Side-chain replacements in a nanobody directed at a Streptomyces phosphopantetheine-binding protein

The nanobody covered a largely helical surface of a phosphopantetheine-binding protein from an unclassified Streptomyces, where exposed leucines lay among acidic and small polar residues. Nothing was measured in the laboratory, and all structures and outcomes were computed. Residues are numbered sequentially along each chain, without an antibody numbering scheme.

Target sequence: MSEPATNTAAHASAPLTRETLLTDIAEVLDEDPGNIGWDDDLLDVGLDSIRLMHLTVRWRAAGVDIALLDLATETTPGAWWDLIQAADGHRQEATTPPTP

Starting nanobody: DVQLVESGGGLVQPGGSLRLSCAASESLSRIRLVAWYRQGPGEQRELVAVIFGDDIAYYADSVKGRFTISRDNAKNMVYLLMSNLRPEDTAVYYCNRRDSSPWGQGTQVTVSS

In silico complex, binder last:
């Protein structure tokens, strides 16, 4: 039997919120979430390839099916929210079984 | 206001190679991201390669292993080297800082025998 990891599965199954999205972005940018506007170009706030990769890895580990190139197409929190919601929406609807 | 101008397109046979150029109107060292996009006939524009200011690059799966993006800050140029070209690579190619920035005229690449 493989060693059970720390209970990170509960965090991986939780959907991202707008607040959690901004908190994650703010952490990699070393910023206050309140200083990041929904339509701000994150490249102007300090986003680079390494920080983008860290976010991609973090969100994929949380079960969000996104790729770095998807995020690089438009680098605003609003555009990223839309991408993440589309991926999470499919997952969340699949986790609510119908009553037999 | 950064202007990016594409060039280097042309007609090439399948399996051939072509290098596209993207000339920046100001110092490339201040541009945090440059990407190449393409739009085929009747298709939506798609991102094919991106290079960041630290020269780290990423590629769409459809071109990975065949295309190489690079930058030369001394010449204010970004290049897209395309190898082993296929008919489905036929498109107008654009370089841009991001999808929301104004688009240039692009450069046509046609892969045909």
């Amino acid at each position: 039997m493989s060693e059970p990891a720390t209970n990170t599965a509960a965090h991986a199954s939780a959907p991202l919120t707008r607040e959690t999205l901004l908190t994650d972005i703010a952490e990699v940018l070393d910023e206050d979430p309140g200083n990041i506007g929904w339509d701000d170009d994150l490249l102007d706030v300090g986003l680079d390839s390494i920080r983008l990769m860290h976010l991609t890895v973090r969100w994929r580990a949380a079960g969000v099916d996104i790729a770095l190139l998807d995020l690089a197409t438009e680098t605003t929190p609003g555009a990223w929210w839309d991408l993440i919601q589309a991926a999470d929406g499919h997952r969340q609807e699949a986790t609510t079984p119908p009553t037999p | 206001d950064v202007q990016l101008v594409e060039s280097g397109g042309g007609l090439v046979q399948p399996g051939g190679s072509l290098r596209l150029s993207c000339a920046a109107s100001e110092s490339l060292s201040r541009i945090r991201l440059v990407a190449w996009y393409r739009q085929g006939p009747g298709e939506q524009r798609e991102l094919v390669a991106v290079i960041f200011g630290d020269d780290i690059a990423y590629y769409a799966d459809s071109v990975k292993g065949r295309f190489t993006i690079s930058r030369d800050n001394a010449k204010n140029m970004v290049y897209l080297l395309m190898s082993n070209l296929r008919p489905e690579d036929t498109a107008v190619y654009y370089c841009n800082r991001r999808d929301s920035s104004p688009w240039g005229q692009g450069t046509q690449v046609t892969v045909s025998s």

In the starting model, the binder's CDR1 lay against target L43 and D44, its CDR2 covered D48, S49, L52 and L68, and its CDR3 reached D41, T73 and E74. This design served as the first running best.

For binding to the target, R98→K in CDR3 was predicted to be inconsequential. Arginine had rested against target D41 and formed a salt bridge with it. Lysine kept the bridge without the packing, suggesting that the charge mattered more than the shape. The running best was unchanged.

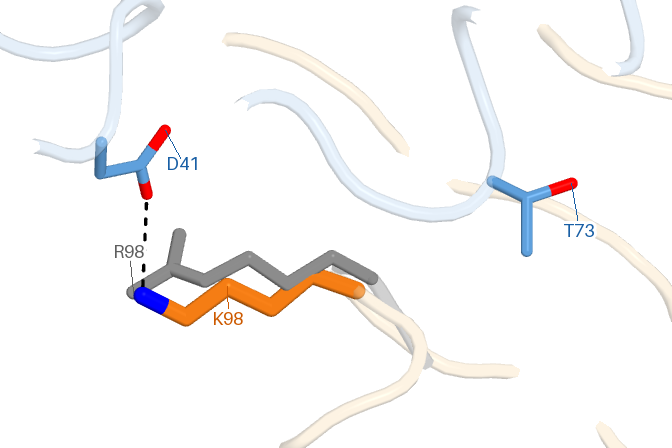
R98→K near target D41 and T73, with the old side chain gray, the new one orange and target residues blue. Each close-up shows one of several predicted models, with close polar atoms joined by dashes; the text follows the consensus of the predictions, so the two can differ.

With Y58→D in CDR2, the binder appeared in the model to bind less tightly, and the variant was set aside. Tyrosine had packed against target L68. Aspartate reached both L68 and L69, but binder F52 lost contact with target D48. Placing a carboxylate against leucines probably carried a desolvation cost.

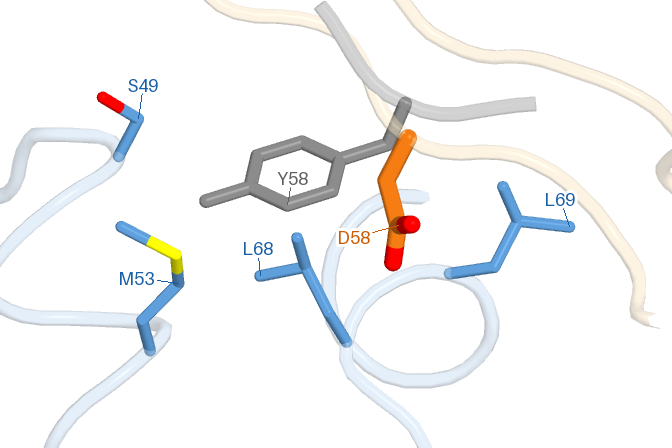
Y58→D near target S49, M53, L68 and L69.

Introducing R98→Y sharply decreased the predicted affinity, and arginine was retained. The variant could not be placed reliably on the target. Unlike lysine, neutral tyrosine could not maintain the salt bridge to target D41, which may explain the difference.

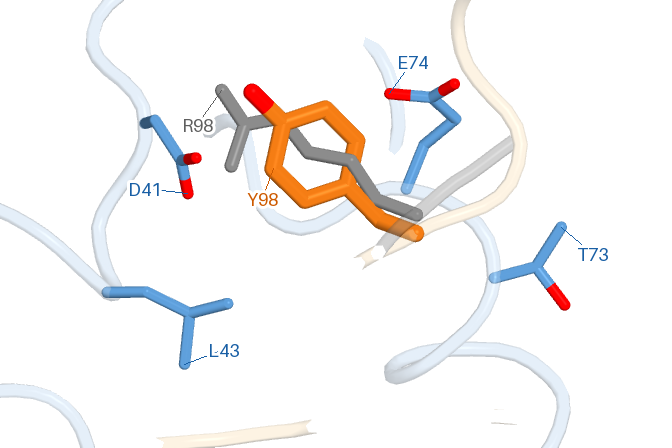
R98→Y overlaid on the earlier pose, near target D41, L43, T73 and E74.

If L33→V were made in CDR1, binding would be expected to suffer severely. Leucine had packed against target L43, whereas the valine variant had no dependable binding pose and was dropped. The shorter, β-branched side chain may have been unable to reach this hydrophobic partner.

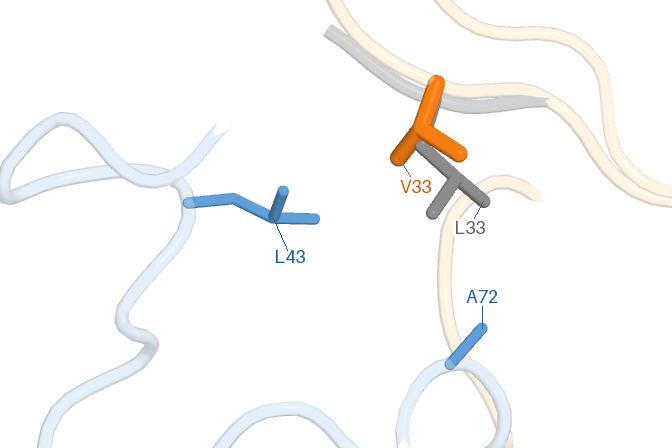
L33→V overlaid on the earlier pose, near target L43 and A72.

With Y58→L, the binder was expected to bind about as tightly, so the running best stood. Leucine kept the contact with target L68 and added L69. Elsewhere, the salt bridge to target D44 passed from binder R32 to R98, and binder D99 lost its hold on target T73. Aspartate had reached the same leucines and fared worse, suggesting that this site preferred nonpolar contact.

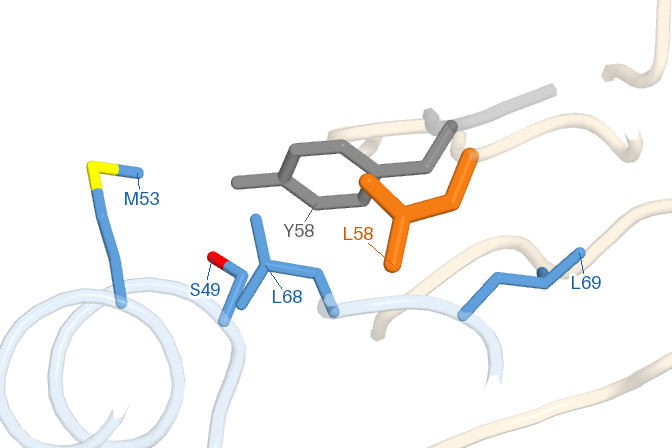
Y58→L near target S49, M53, L68 and L69.

For binding to the target, the combination of I56→V, D99→E and S100→D was predicted to be very harmful. In the binder, I56 had touched target S49, D99 had formed a backbone hydrogen bond with T73, and S100 had hydrogen-bonded to E74. No credible pose emerged, and none of the three was kept. Added negative charge beside E74 was a plausible cause, although the effects could not be separated.

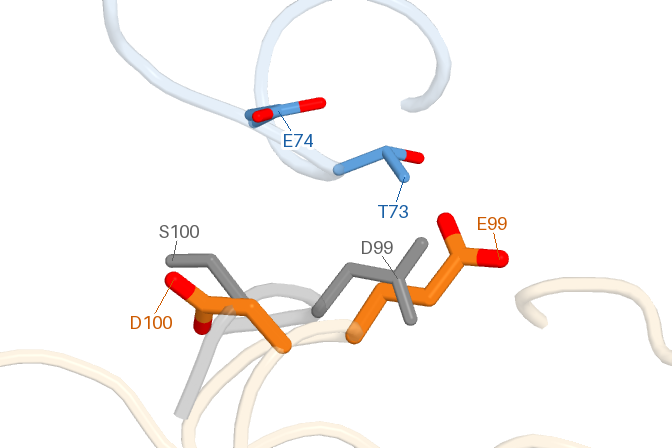
D99→E and S100→D near target T73 and E74.

With R32→K in CDR1, the binder appeared in the model to bind more tightly, and this variant became the running best. Lysine preserved the packing against target L43, the hydrogen bond to its backbone and the salt bridge to D44, giving up only the packing against D44. The contacts did not account for the gain.

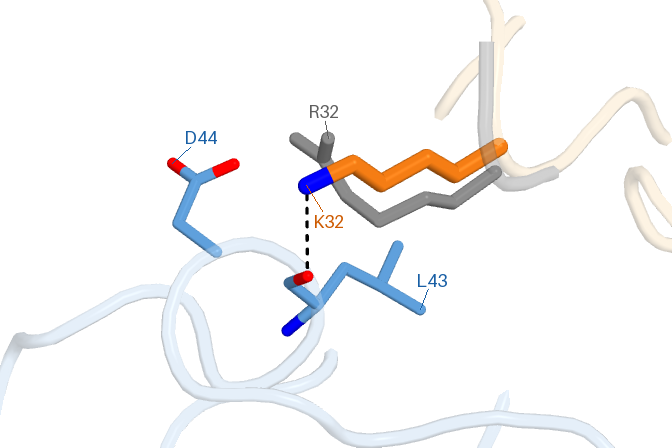
R32→K near target L43 and D44.

Introducing F52→Y in CDR2 greatly decreased the computed affinity, and phenylalanine stayed. Its ring had lain against target D48, S49 and L52, but the tyrosine variant gave no trustworthy pose. The site may have offered the added hydroxyl neither room nor a hydrogen-bonding partner.

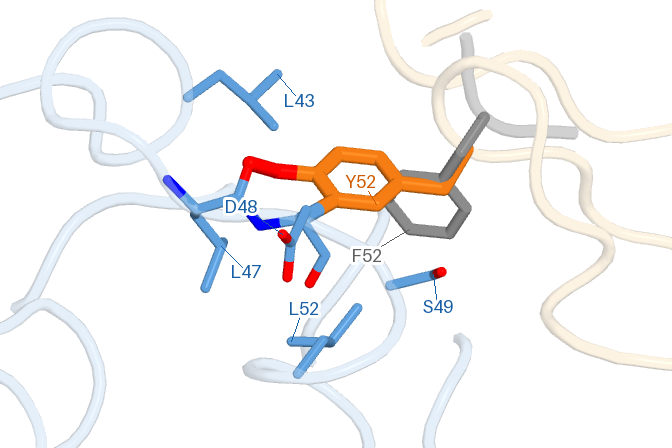
F52→Y near target L43, L47, D48, S49 and L52.

If D54→L, Y58→V and D99→Q were made together, binding would be predicted to weaken greatly. Binder D54 had hydrogen-bonded to target S49, Y58 had by now packed against M53 as well as L68, and D99 had bonded to T73 and E74 through its backbone while placing its charge near E74. The variant lacked a reliable pose and was discarded. Leucine could not supply the side-chain bond to S49, but no replacement could be blamed individually.

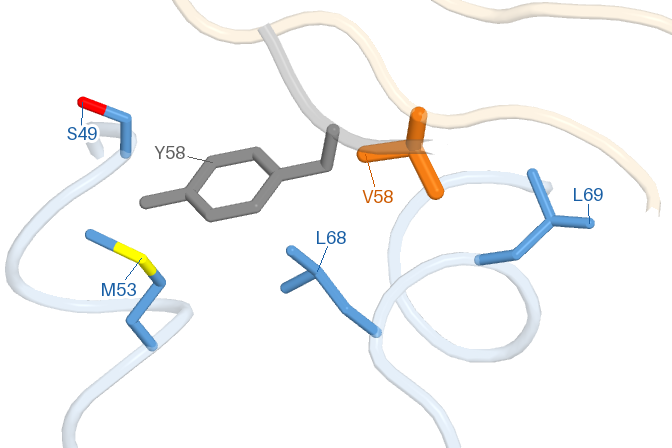
Y58→V near target S49, M53, L68 and L69.

With F52→Q, the binder was expected to bind less tightly, and the replacement was not kept. Glutamine exchanged the packing against target D48, S49 and L52 for a hydrogen bond to the backbone of A72. Binder L33 and Y58 gained contacts, while D99 lost those with target T73. The polar bond apparently did not compensate for the missing ring.

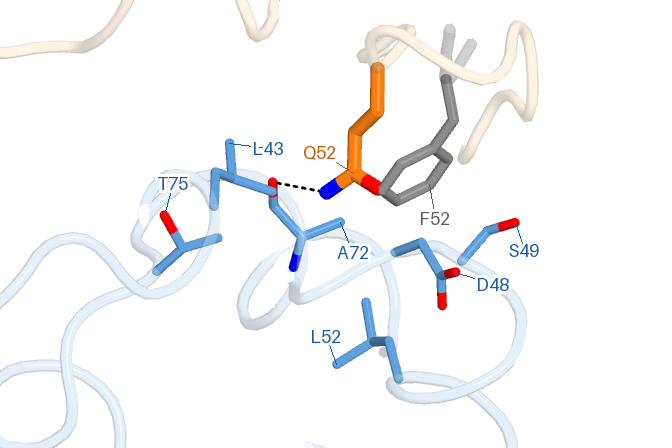
F52→Q near target L43, D48, S49, L52, A72 and T75.

For binding to the target, S100→H in CDR3 was predicted to be harmful, so serine remained. It had hydrogen-bonded to target E74 through both backbone and side chain, whereas histidine only grazed that residue. Binder L33 also lost contact with target L43. The larger ring probably could not reproduce the close geometry of the hydroxyl.

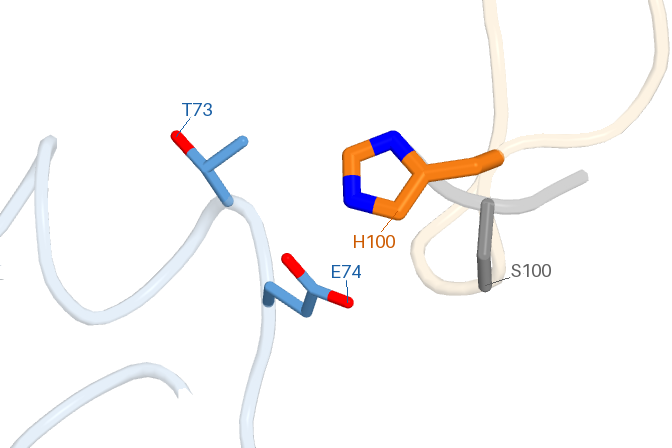
S100→H near target T73 and E74.

With Y58→F, R98→K and S101→A together, the binder appeared in the model to bind more tightly, and all three entered the running best. Phenylalanine kept target M53 and L68 and added S49. K98 lay against target E74 in place of the bridge to D41, position 101 made no consistent contact before or after, and binder L33 gained target A72. R98→K alone had made little difference in the starting design, but the source of this gain was not isolated.

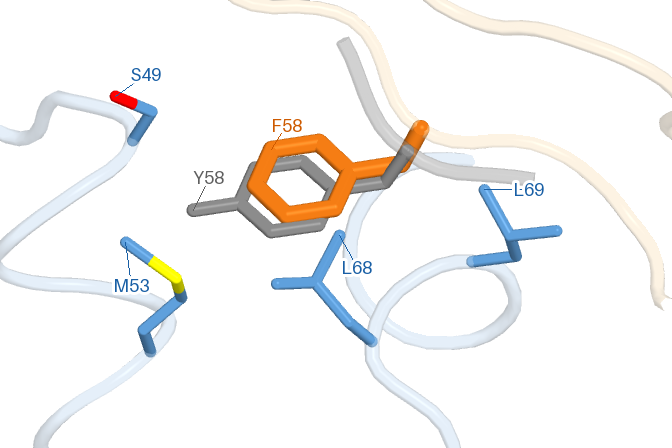
Y58→F near target S49, M53, L68 and L69.

Introducing K98→I sharply decreased the predicted affinity, and lysine was retained. It had rested against target E74, while the isoleucine variant had no convincing pose. Together with the tyrosine result, this suggested a need for a flexible, positive side chain near target D41 and E74.

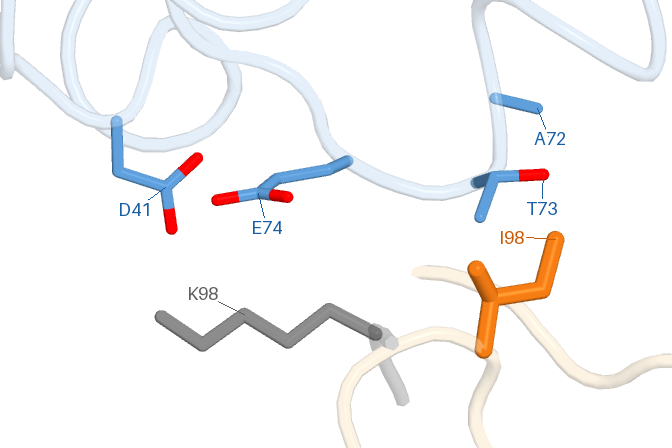
K98→I near target D41, A72, T73 and E74.

If D99→A were made, binding would be expected to improve, and this variant became the running best. Alanine gave up the packing against target T73 but kept the backbone hydrogen bonds to T73 and E74. The aspartate side chain thus seemed dispensable, and its removal may have eased repulsion from E74.

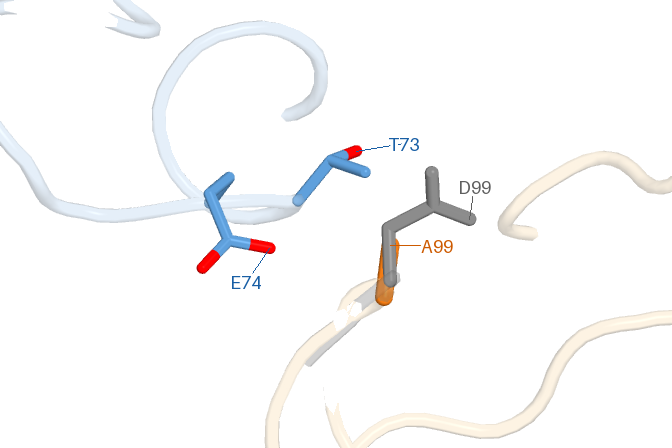
D99→A near target T73 and E74.

With F52→Y, now in the updated running best, the binder was expected to bind far less tightly. The ring's contacts with target D48, S49 and L52 again gave way to an uncertain pose, and the variant was dropped. The intervening changes had evidently not helped to accommodate the hydroxyl.

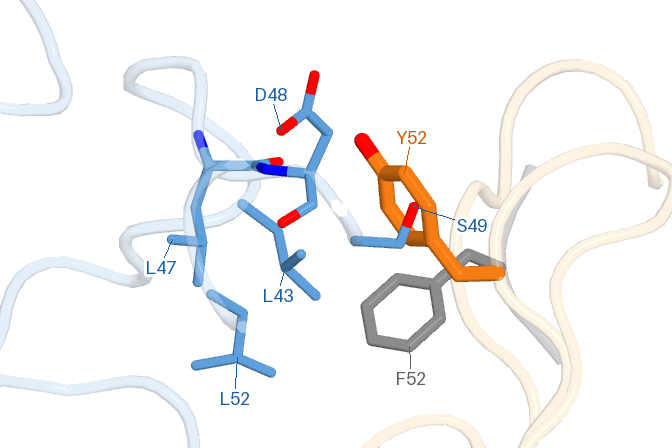
F52→Y overlaid on the earlier pose, near target L43, L47, D48, S49 and L52.

For binding to the target, the combination of F52→Y, Y59→F and A99→W was predicted to be very harmful. Besides the F52 packing, the binder had had a marginal contact from Y59 to target L69 and backbone bonds from A99 to T73 and E74. No reliable pose was found, and the running best stood. Because F52→Y alone had a similar effect, little could be learned about the other two.

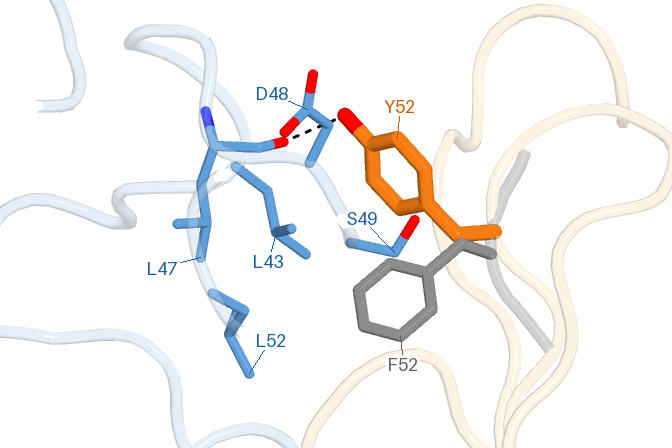
F52→Y near target L43, L47, D48, S49 and L52.

With F52→W, the binder appeared in the model to bind far less tightly, and the variant was rejected. Tryptophan kept target D48, S49 and L52 and added L43 and L47, while binder K32 regained a hydrogen bond to the L43 backbone. These wider contacts did not explain the loss, although the larger ring may have strained the fit.

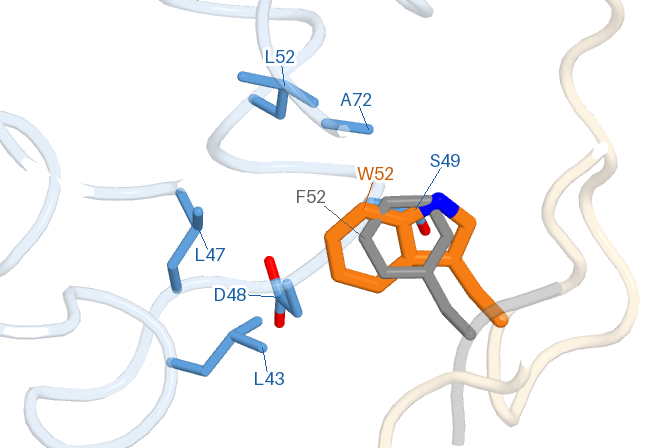
F52→W near target L43, L47, D48, S49, L52 and A72.

Introducing K32→R, F52→L and Y59→L together greatly decreased the computed affinity, and none was kept. Binder K32 had lain against target L43, F52 against D48, S49 and L52, and Y59 at the edge of L69. The variant could not be positioned with confidence. It reversed an earlier gain and altered a sensitive position, but the individual effects were unresolved.

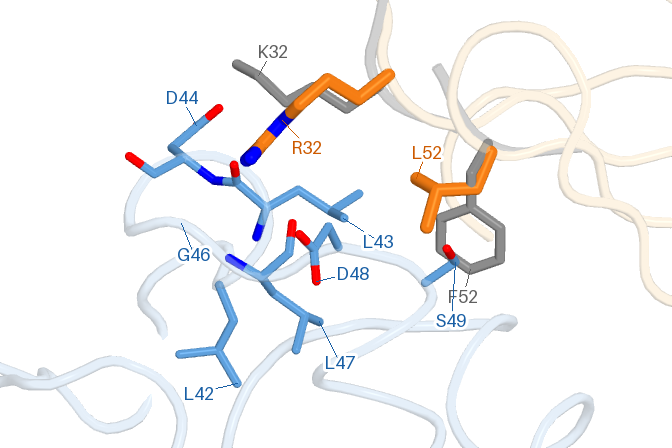
F52→L and K32→R overlaid on the earlier pose, near target L42, L43, D44, G46, L47, D48 and S49.

The best design overall carried R32→K, Y58→F, R98→K, D99→A and S101→A. It was predicted to bind far more tightly than the starting nanobody, with a confidently modelled interface in which binder K98 bridged to target D41.

Final nanobody: DVQLVESGGGLVQPGGSLRLSCAASESLSRIKLVAWYRQGPGEQRELVAVIFGDDIAFYADSVKGRFTISRDNAKNMVYLLMSNLRPEDTAVYYCNRKASAPWGQGTQVTVSS

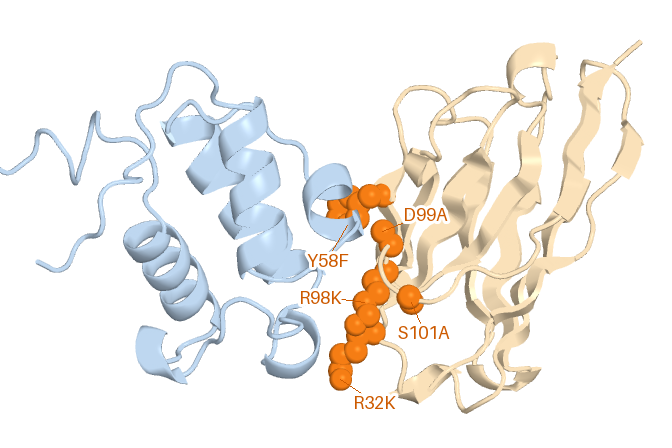
The final complex, with the target pale blue, the binder pale orange and side chains that differ from the start as orange spheres.

For this target, the predictions favored nonpolar packing combined with polar contacts to its acidic residues. In the binder, they favored F52 against target D48, S49 and L52, L33 and K32 against L43, and a sizeable hydrophobic side chain at 58 against the patch around L68. They also favored lysine or arginine at 98 near target D41, alanine at 99 with its backbone bonded to T73 and E74, and serine at 100 bonded to E74. Binder D54 and I56 at target S49, and framework L47 at L69 and T73, completed the interface but were never varied alone. The predictions disfavored every tested replacement of F52, a shorter side chain at 33, uncharged residues at 98, aspartate at 58 or 99, and histidine at 100.